# Nanobody substitutions against a carboxypeptidase-related protein

The surface this nanobody covers is made of helices and neighbouring loops, where small alanines and aromatic rings lie among polar and charged side chains. It belongs to a D-alanyl-D-alanine carboxypeptidase-related protein from Alteromonadales.

Target sequence: MHPAAAKAFAAMQHQAAKAGIKLAVTSGYRSFERQLAIWNAKATGKRPLLDAKGQPLDGSSLDADKLIDTILLWSALPGCSRHHWGTDLDVFDAARIEKDALKLEAWEYAKDGPCHALANWLIESGEAFGFFLPYQAGKSGVSPEPWHISFAPAAQFAINQFDTNLLRSVIAASDMALKDTVLLRLDTLVERYVRHFAAPSFTFDELDLRHE

Starting nanobody: QVQLQESGGGLVQPGGSLRLSCAASGFTFSDYHMSWVRQAPGEGREWVSYISPILDLTYYADSVKGRFTIARDNVKNTLYLLMDSLKSDDTAVYYCARVNKDKPKVGRIRYLDVWGQGTQVTVSS

The predicted pose of the binder on its target:
Amino acid sequence: MHPAAAKAFAAMQHQAAKAGIKLAVTSGYRSFERQLAIWNAKATGKRPLLDAKGQPLDGSSLDADKLIDTILLWSALPGCSRHHWGTDLDVFDAARIEKDALKLEAWEYAKDGPCHALANWLIESGEAFGFFLPYQAGKSGVSPEPWHISFAPAAQFAINQFDTNLLRSVIAASDMALKDTVLLRLDTLVERYVRHFAAPSFTFDELDLRHE
Amino acid sequence: QVQLQESGGGLVQPGGSLRLSCAASGFTFSDYHMSWVRQAPGEGREWVSYISPILDLTYYADSVKGRFTIARDNVKNTLYLLMDSLKSDDTAVYYCARVNKDKPKVGRIRYLDVWGQGTQVTVSS
């Protein structure tokens, strides 16, 4: 995790505790190689492939475009996850649900869910600590993720440094399943899943990650 | 006793610059989020700028973005507002305000728990 994001998150945890919320992390940084392994396992049938309703389906009958779109329902394209930057966290309320019971589903953060108070608190207070929610209904290419927060000062630096041509070269040199079709669609995939997110309400000064 | 005292207001020509200061006393200044608010004649209060004690993150209303700079000096317990490229629309009383420690919310005037008396800024040719 980026050191500045960690410092800001610790301050945010302290403030959330005053509201009776035990702000905790379930996932943070993820490498390109880790995400590639997940992608390839789903593309080859070694991990479950799920439809939009979360039900298992057999990907062997799908063409490459449909298989890519199906994997993208629940998994990021390797290289296009904000978790690669070390600025983004999936969070929950450990006072109201155990980590091993958490499914990271929208109902858990909606009215009557165990993380509803956390979800509201993040909307009200998260920006004062530099955190925002990049994945919101109608505002992002990724489906809404009320658990997903991003530290804007460091994330802004990361998105400004994002280079689609560098990613193209990395993918071309990798063993990514469906590589040729991914490469043909890469500009569109980057636009939807990297460039289209819910911007923070205020502009933050960027942090230079090379000097942290 | 908790106090905030603004200074540095005055008359300035359009396009000019001005620096407001706010001396803080009676509390641990470095622990608090701080804000500037302004009120033009006959208008409601308008939030202007906010600074977090976490990494000194800064926030601006759209009307002042790129022209105003908020800063703090935790050694001198002083909040600053550097105003450049001033316009007649910037004419107002400017208030320094402390954000409620338990409700740090950017841009919300109702969560400001201590206010200074204000300093007049007048932009006129």

All structures and outcomes here are computed predictions, plausible but never measured. Numbering is sequential along each chain and follows no antibody scheme. Each trial alters the incumbent, the best binder so far, within its binding loops, CDR1 to CDR3.

## Trial 1: lysine 101 to glutamate

Problem: How does a variant changing lysine 101 to glutamate compare with the starting design?

Solution: It is predicted to outperform it and becomes the incumbent. This CDR3 position keeps its backbone hydrogen bond to target Gln15 and gains a salt bridge with target Lys18. Replacing a like charge with an opposite one probably explains the gain.

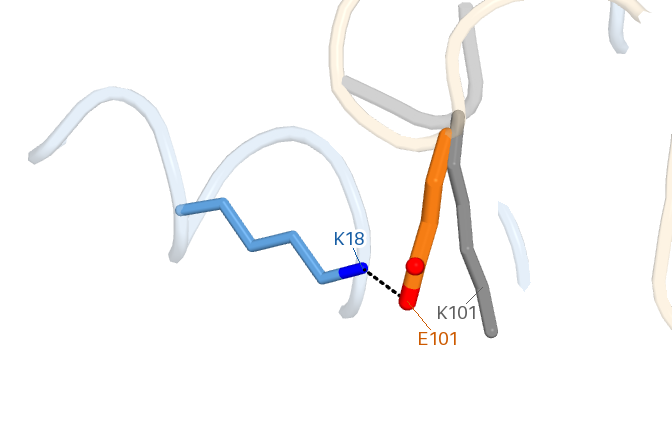
Lysine 101 to glutamate beside target Lys18, with the old side chain gray, the new one orange and the target blue. In every panel, a dashed line is a polar contact in that particular model; the text follows the consensus of the predictions, so the two can differ.

## Trial 2: histidine 33 to phenylalanine, leucine 55 to isoleucine

Problem: Is there any benefit from changing histidine 33 to phenylalanine and leucine 55 to isoleucine?

Solution: None; the pair is a large predicted liability. In the incumbent, His33 rests against target Ala128 and Leu55 against target Ala4. The variant cannot be placed reliably, so the loss could stem from the nonpolar ring, the shifted branch or both.

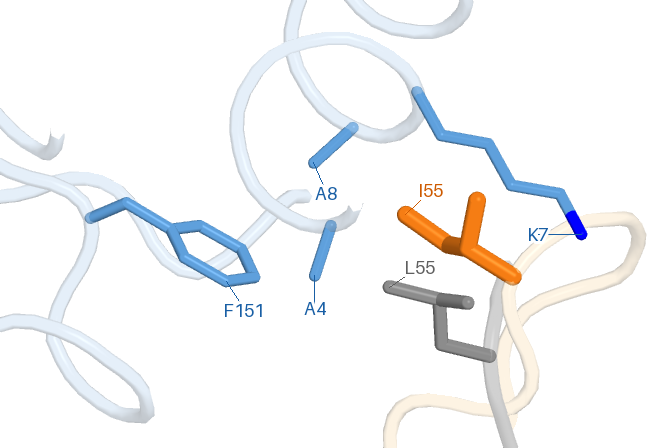
Leucine 55 to isoleucine, with target Ala4, Lys7, Ala8 and Phe151.

## Trial 3: serine 52 to glycine, tyrosine 59 to tryptophan

Problem: Does changing serine 52 to glycine and tyrosine 59 to tryptophan damage binding?

Solution: It does; predicted binding suffers greatly. Binder Ser52 only grazes target Ala128, but binder Tyr59 hydrogen-bonds to the target backbone at Glu127 and Ala128 and lies against Phe202 and Phe204. Losing its hydroxyl may matter, though the variant's position is too uncertain to tell.

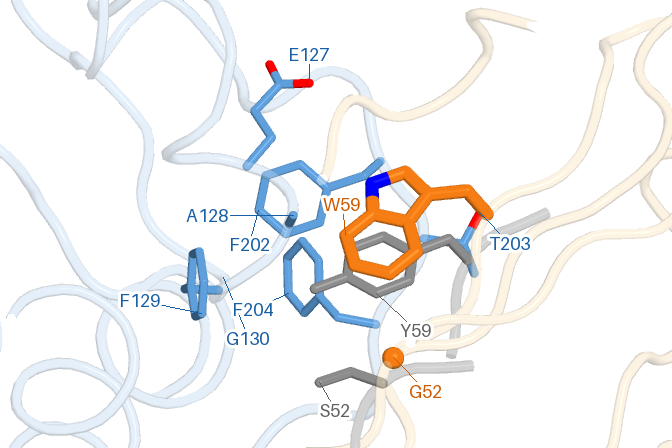
Serine 52 to glycine and tyrosine 59 to tryptophan, with target Glu127, Ala128, Phe202 and Phe204.

## Trial 4: leucine 57 to isoleucine

Problem: Imagine changing only leucine 57 to isoleucine. How would affinity compare?

Solution: Predicted affinity is much lower, with no dependable binding arrangement. Leu57, in CDR2, just brushes target Phe129, Gly130, Phe151 and Pro153. Such light contacts do not explain the loss, although branching next to the backbone may disturb the loop.

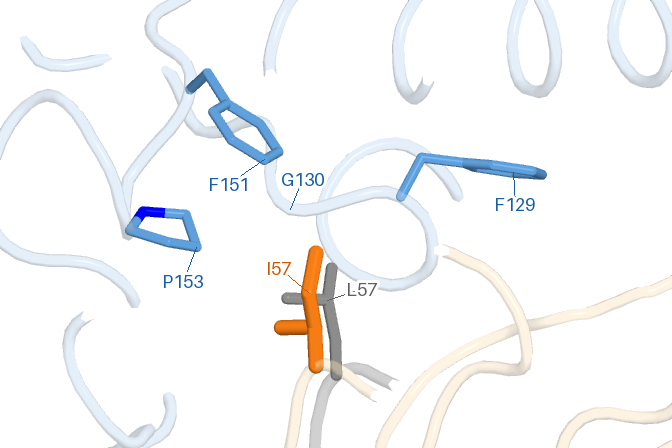
Leucine 57 to isoleucine, with target Phe129, Gly130, Phe151 and Pro153.

## Trial 5: histidine 33 to phenylalanine, isoleucine 54 to glycine, lysine 105 to arginine

Problem: How would the binder fare on changing histidine 33 to phenylalanine, isoleucine 54 to glycine and lysine 105 to arginine?

Solution: Likely far worse, and its placement is unresolved. The incumbent's His33 meets target Ala128, its Ile54 covers target Ala8 and Ala11, and its Lys105 forms a salt bridge with target Glu124. Arginine preserves the charge while glycine removes hydrophobic cover, but no substitution can be singled out.

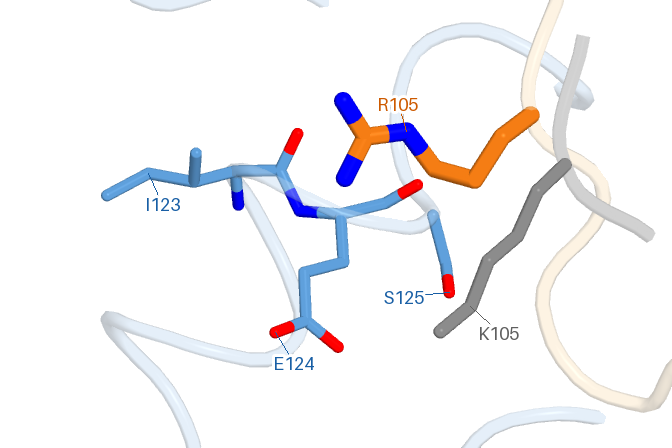
Lysine 105 to arginine laid onto the incumbent's pose, with target Ile123, Glu124 and Ser125.

## Trial 6: isoleucine 54 and leucine 57 to phenylalanine, tyrosine 59 to glutamate

Problem: How does a variant changing isoleucine 54 and leucine 57 to phenylalanine, and tyrosine 59 to glutamate, compare?

Solution: It is predicted to fall far short, with no credible fit. Rings may crowd the places where binder Ile54 meets target Ala8 and Ala11 and binder Leu57 skims target Pro153. Glutamate also puts a charge where tyrosine meets the target's phenylalanines. These effects cannot be separated.

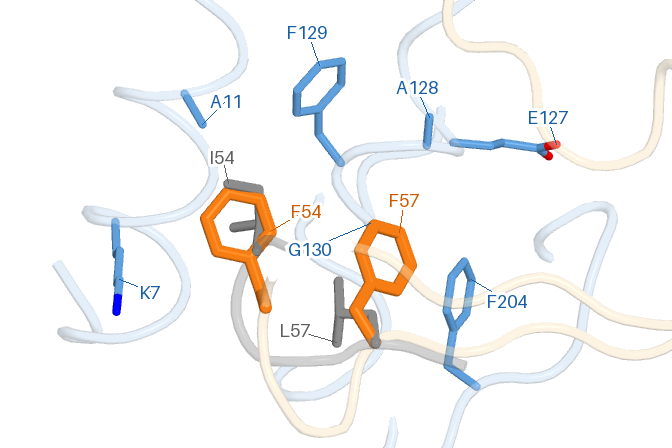
Isoleucine 54 and leucine 57 to phenylalanine laid onto the incumbent's pose, with target Lys7, Ala11, Phe129 and Phe204.

## Trial 7: threonine 58 to lysine, proline 104 to isoleucine, lysine 105 to histidine

Problem: Is anything gained by changing threonine 58 to lysine, proline 104 to isoleucine and lysine 105 to histidine?

Solution: Yes, there is a predicted benefit, and all three carry forward. Binder position 58 still hydrogen-bonds to target Asp205, now backbone to backbone. Binder Ile104 stays against target Gln15, leaves Phe129 and gains a backbone hydrogen bond to Ser125, perhaps because it has the amide hydrogen that proline lacks.

Binder His105 touches target Glu124 and Phe202 without the former salt bridge. Elsewhere, binder Tyr50, Leu57 and Tyr111 gain contacts with target Ala128, Phe129 and Glu124, respectively. The credit belongs to the combination.

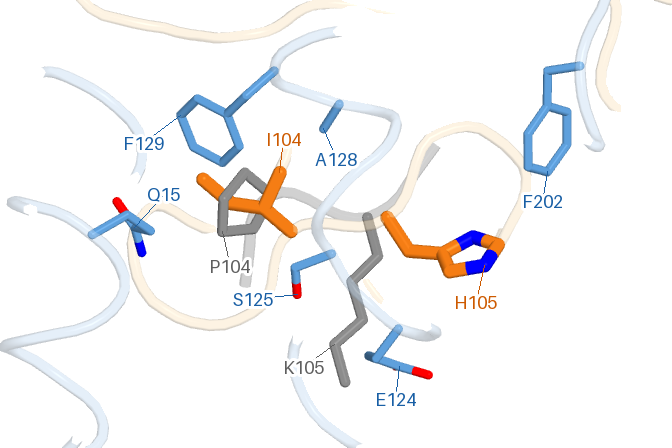
Proline 104 to isoleucine and lysine 105 to histidine, with target Gln15, Glu124, Ser125 and Phe202.

## Trial 8: glutamate 101 to lysine, arginine 108 to leucine

Problem: Does changing glutamate 101 to lysine and arginine 108 to leucine damage binding?

Solution: It doesn't; predicted binding improves, and both are kept. The incumbent's Glu101 has already lost its salt bridge to target Lys18, and lysine retains the backbone bond to target Gln15, so reversal may cost little. Binder Leu108 gives up arginine's salt bridge with target Glu124 and makes no lasting contact. These contacts leave the gain unexplained.

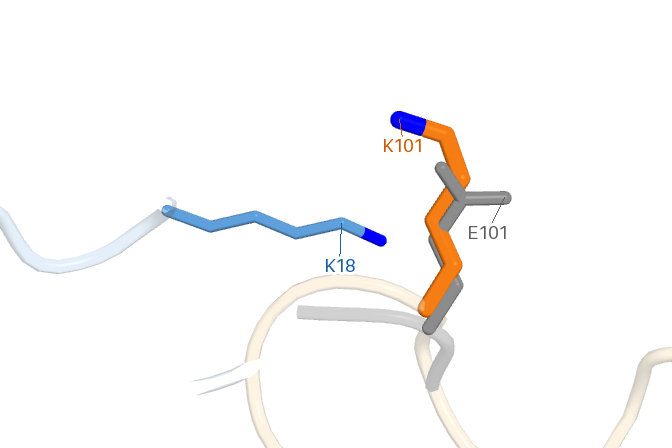
Glutamate 101 to lysine, with target Lys18.

## Trial 9: histidine 105 to lysine

Problem: Suppose the only substitution is histidine 105 to lysine. How would affinity compare?

Solution: Predicted affinity is higher, giving a new incumbent. Both side chains lie against target Glu124. Lysine's steadier positive charge plausibly suits this acidic neighbour, although no salt bridge appears.

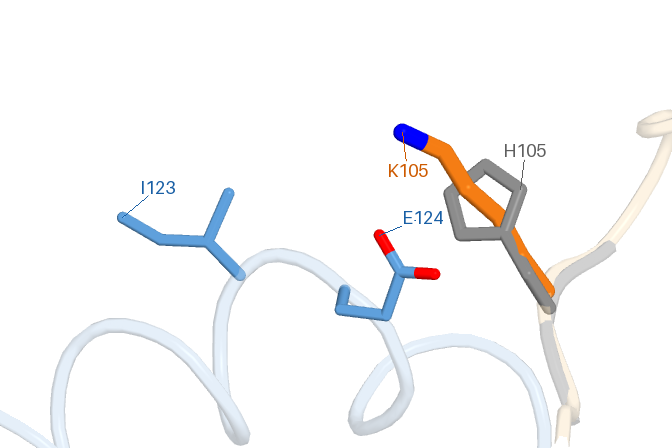
Histidine 105 to lysine, with target Ile123 and Glu124.

## Trial 10: histidine 33 to valine

Problem: How would the binder fare on changing histidine 33 to valine?

Solution: Likely far worse, with no trustworthy placement. His33, in CDR1, sits against target Ala128 and Phe129. Short, branched valine probably cannot fill the space that the flat ring occupies.

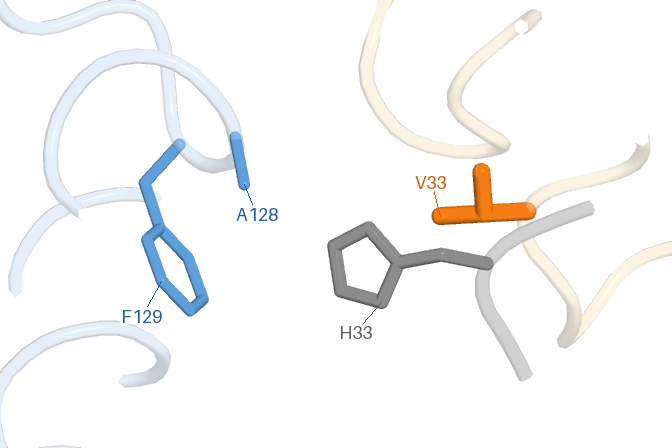
Histidine 33 to valine, with target Ala128 and Phe129.

## Trial 11: leucine 57 to isoleucine

Problem: How does a variant changing leucine 57 to isoleucine compare with the present incumbent?

Solution: It is predicted to fall far short. Binder Leu57 now nestles against target Pro153 and Phe204, whereas isoleucine meets target Phe151 instead. The two are isomers, so shape is the probable cause.

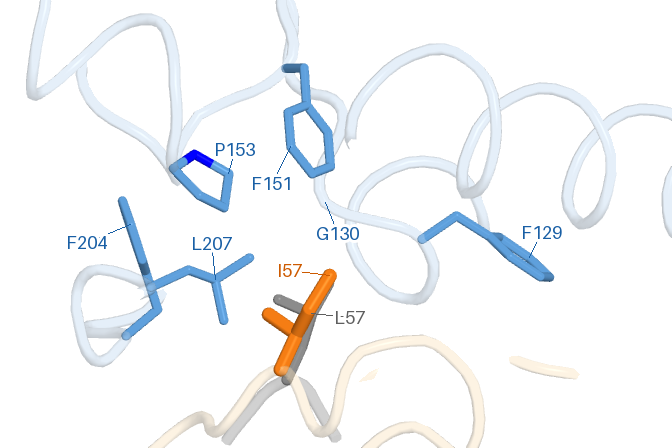
Leucine 57 to isoleucine, with target Phe151, Pro153 and Phe204.

## Trial 12: leucine 57 to serine

Problem: Is there any benefit from changing leucine 57 to serine?

Solution: None; it is a severe predicted liability, and no convincing complex emerges. Small, polar serine is presumably unable to replace leucine's hydrophobic contact with target Pro153 and Phe204.

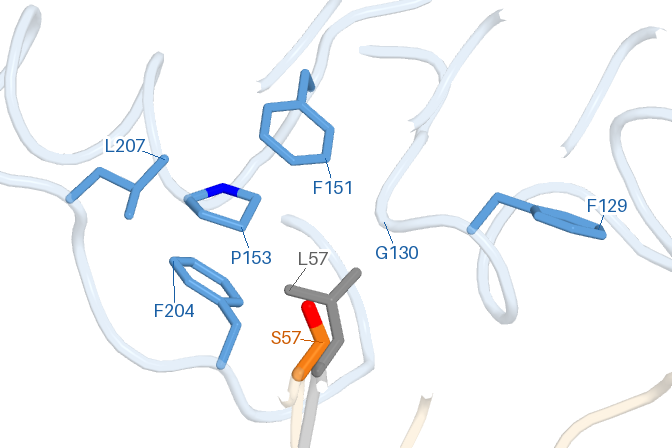
Leucine 57 to serine, with target Phe151, Pro153 and Phe204.

## Trial 13: tyrosine 59 to methionine

Problem: Does changing tyrosine 59 to methionine damage binding?

Solution: It does; predicted binding suffers. Methionine still reaches target Phe202 and Phe204 but loses the packing and backbone hydrogen bonds at Glu127 and Ala128. Binder Leu57 also shifts from target Pro153 and Phe204 to Phe129. Methionine seems to do only part of tyrosine's job.

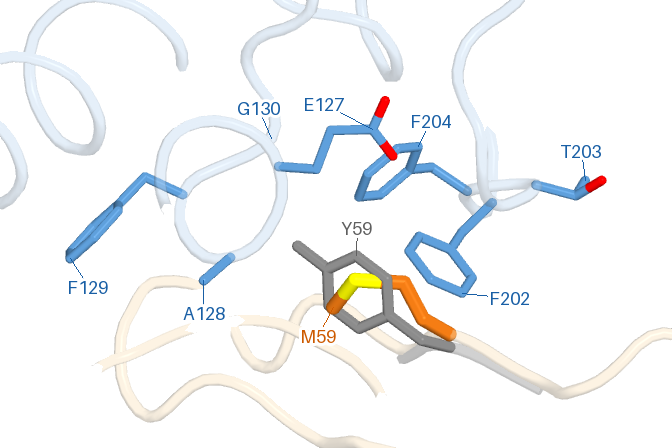
Tyrosine 59 to methionine, with target Glu127, Ala128, Phe202 and Phe204.

## Trial 14: leucine 57 to valine

Problem: Imagine changing only leucine 57 to valine. How would affinity compare?

Solution: Computed affinity is much lower. Valine scarcely reaches target Pro153 and misses Phe204. Binder Tyr59 also loses target Ala128, and binder Ile54 trades target Ala8 for Lys7, suggesting that the shorter side chain unsettles much of CDR2.

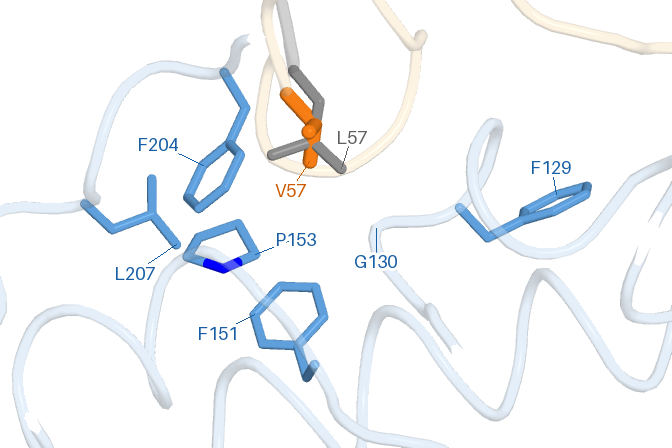
Leucine 57 to valine, with target Phe151, Pro153 and Phe204.

## Trial 15: tyrosine 50 to histidine

Problem: How would the binder fare on changing tyrosine 50 to histidine?

Solution: Likely on par with the incumbent, which stays. Histidine gives up tyrosine's contact with target Ala128, while binder Lys101 and Asp102 gain backbone hydrogen bonds to target Lys18 and Gln15, respectively. The lost contact may be minor, or offset by these gains.

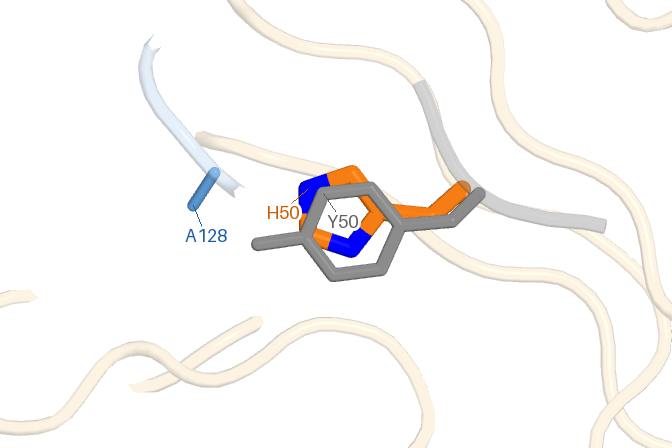
Tyrosine 50 to histidine, with target Ala128.

## Trial 16: tyrosine 59 to tryptophan

Problem: How does a variant changing tyrosine 59 to tryptophan compare with the incumbent?

Solution: Its modelled affinity falls far short. Tryptophan touches target Glu127, Ala128 and Phe202 but loses Phe204 and the backbone hydrogen bonds. Contacts shift elsewhere too, with binder Trp47 leaving target Phe202 and binder Ile54 leaving target Ala11. The larger ring probably displaces its neighbours.

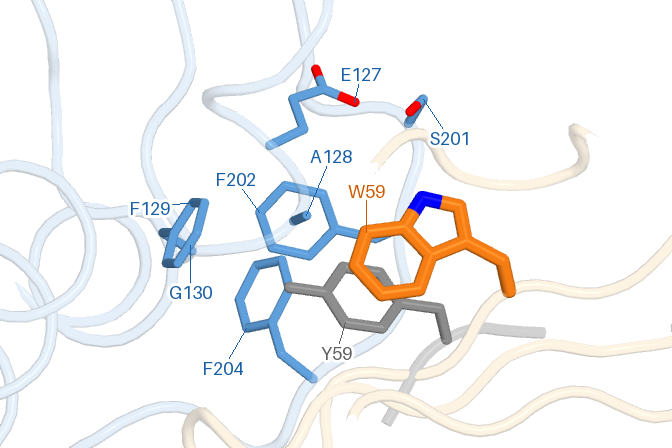
Tyrosine 59 to tryptophan, with target Glu127, Ala128, Phe202 and Phe204.

## Trial 17: aspartate 102 to serine, isoleucine 104 to lysine

Problem: Is anything gained by changing aspartate 102 to serine and isoleucine 104 to lysine?

Solution: No; the pair carries a large predicted penalty. Binder Ser102 gains a backbone hydrogen bond to target Gln15 but removes a negative charge near target Lys18. Binder Lys104 loses isoleucine's close fit against Gln15 and its bond to target Ser125. Either substitution could be responsible.

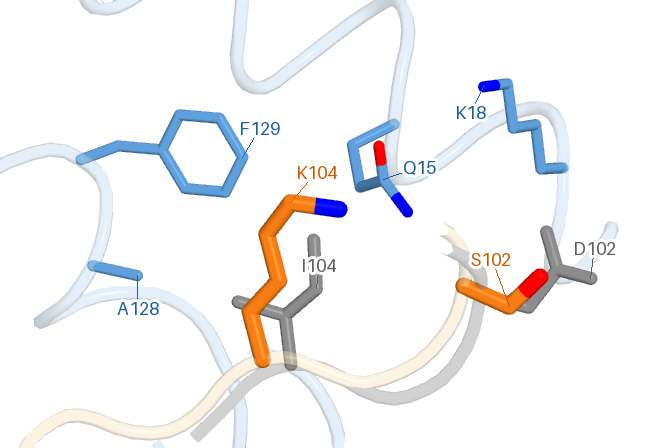
Aspartate 102 to serine and isoleucine 104 to lysine, with target Gln15, Lys18, Ala128 and Phe129.

## Trial 18: serine 52 to arginine, tyrosine 59 to phenylalanine

Problem: Does changing serine 52 to arginine and tyrosine 59 to phenylalanine damage binding?

Solution: It does; predicted binding suffers badly, and the variant's position is uncertain. Arginine may be too bulky beside target Ala128, while phenylalanine lacks the hydroxyl for bonding to the target backbone. Neither is tested alone.

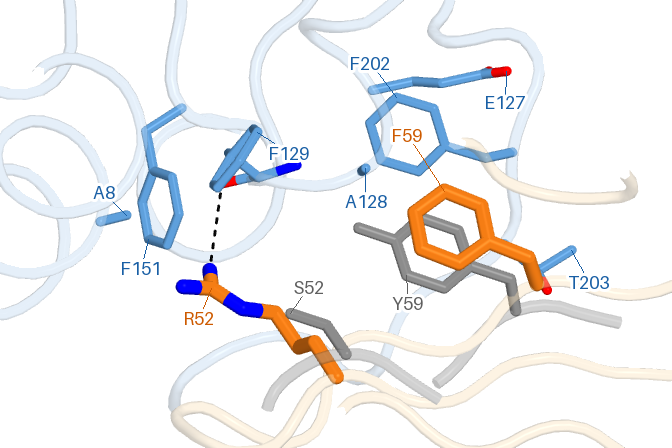
Serine 52 to arginine and tyrosine 59 to phenylalanine, with target Glu127, Ala128, Phe129 and Phe202.

## The resulting design and the target's preferences

The best design is the incumbent from trial 9: QVQLQESGGGLVQPGGSLRLSCAASGFTFSDYHMSWVRQAPGEGREWVSYISPILDLKYYADSVKGRFTIARDNVKNTLYLLMDSLKSDDTAVYYCARVNKDKIKVGLIRYLDVWGQGTQVTVSS

It is predicted to bind far better than the start, with a confidently modelled interface. Positions 101 and 105 are lysine again, so its net substitutions are threonine 58 to lysine, proline 104 to isoleucine and arginine 108 to leucine.

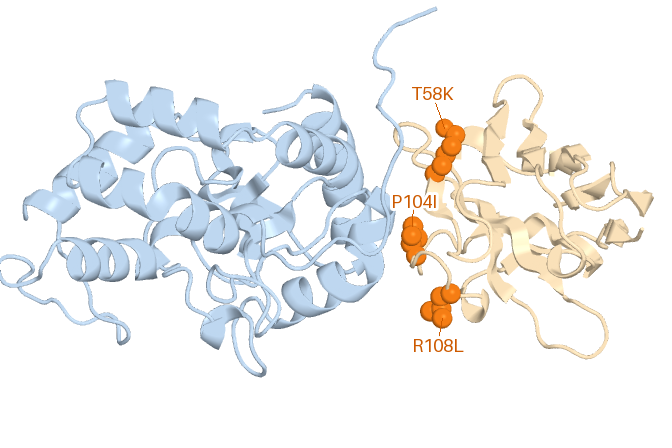
The final complex, with the target pale blue, the binder pale orange and side chains that differ from the start as orange spheres.

The predictions favor a closely fitted, largely hydrophobic core. Binder position 57 prefers leucine against target Pro153 and Phe204. Position 59 prefers tyrosine, which combines aromatic packing with hydrogen bonds to the target backbone, and position 33 prefers histidine over target Ala128 and Phe129. Binder Ile54 and Leu55 cover the target's first helix, though neither is varied alone.

In CDR3, the predictions favor lysine at 105 beside target Glu124. Ile104 and Leu108, like Lys58 in CDR2, are supported only in combinations. Position 101 keeps its backbone bond with either charge, and position 50 tolerates histidine. The predictions argue against shortening or rebranching Leu57, replacing His33 with valine, and exchanging Tyr59 for a flexible chain or a larger ring.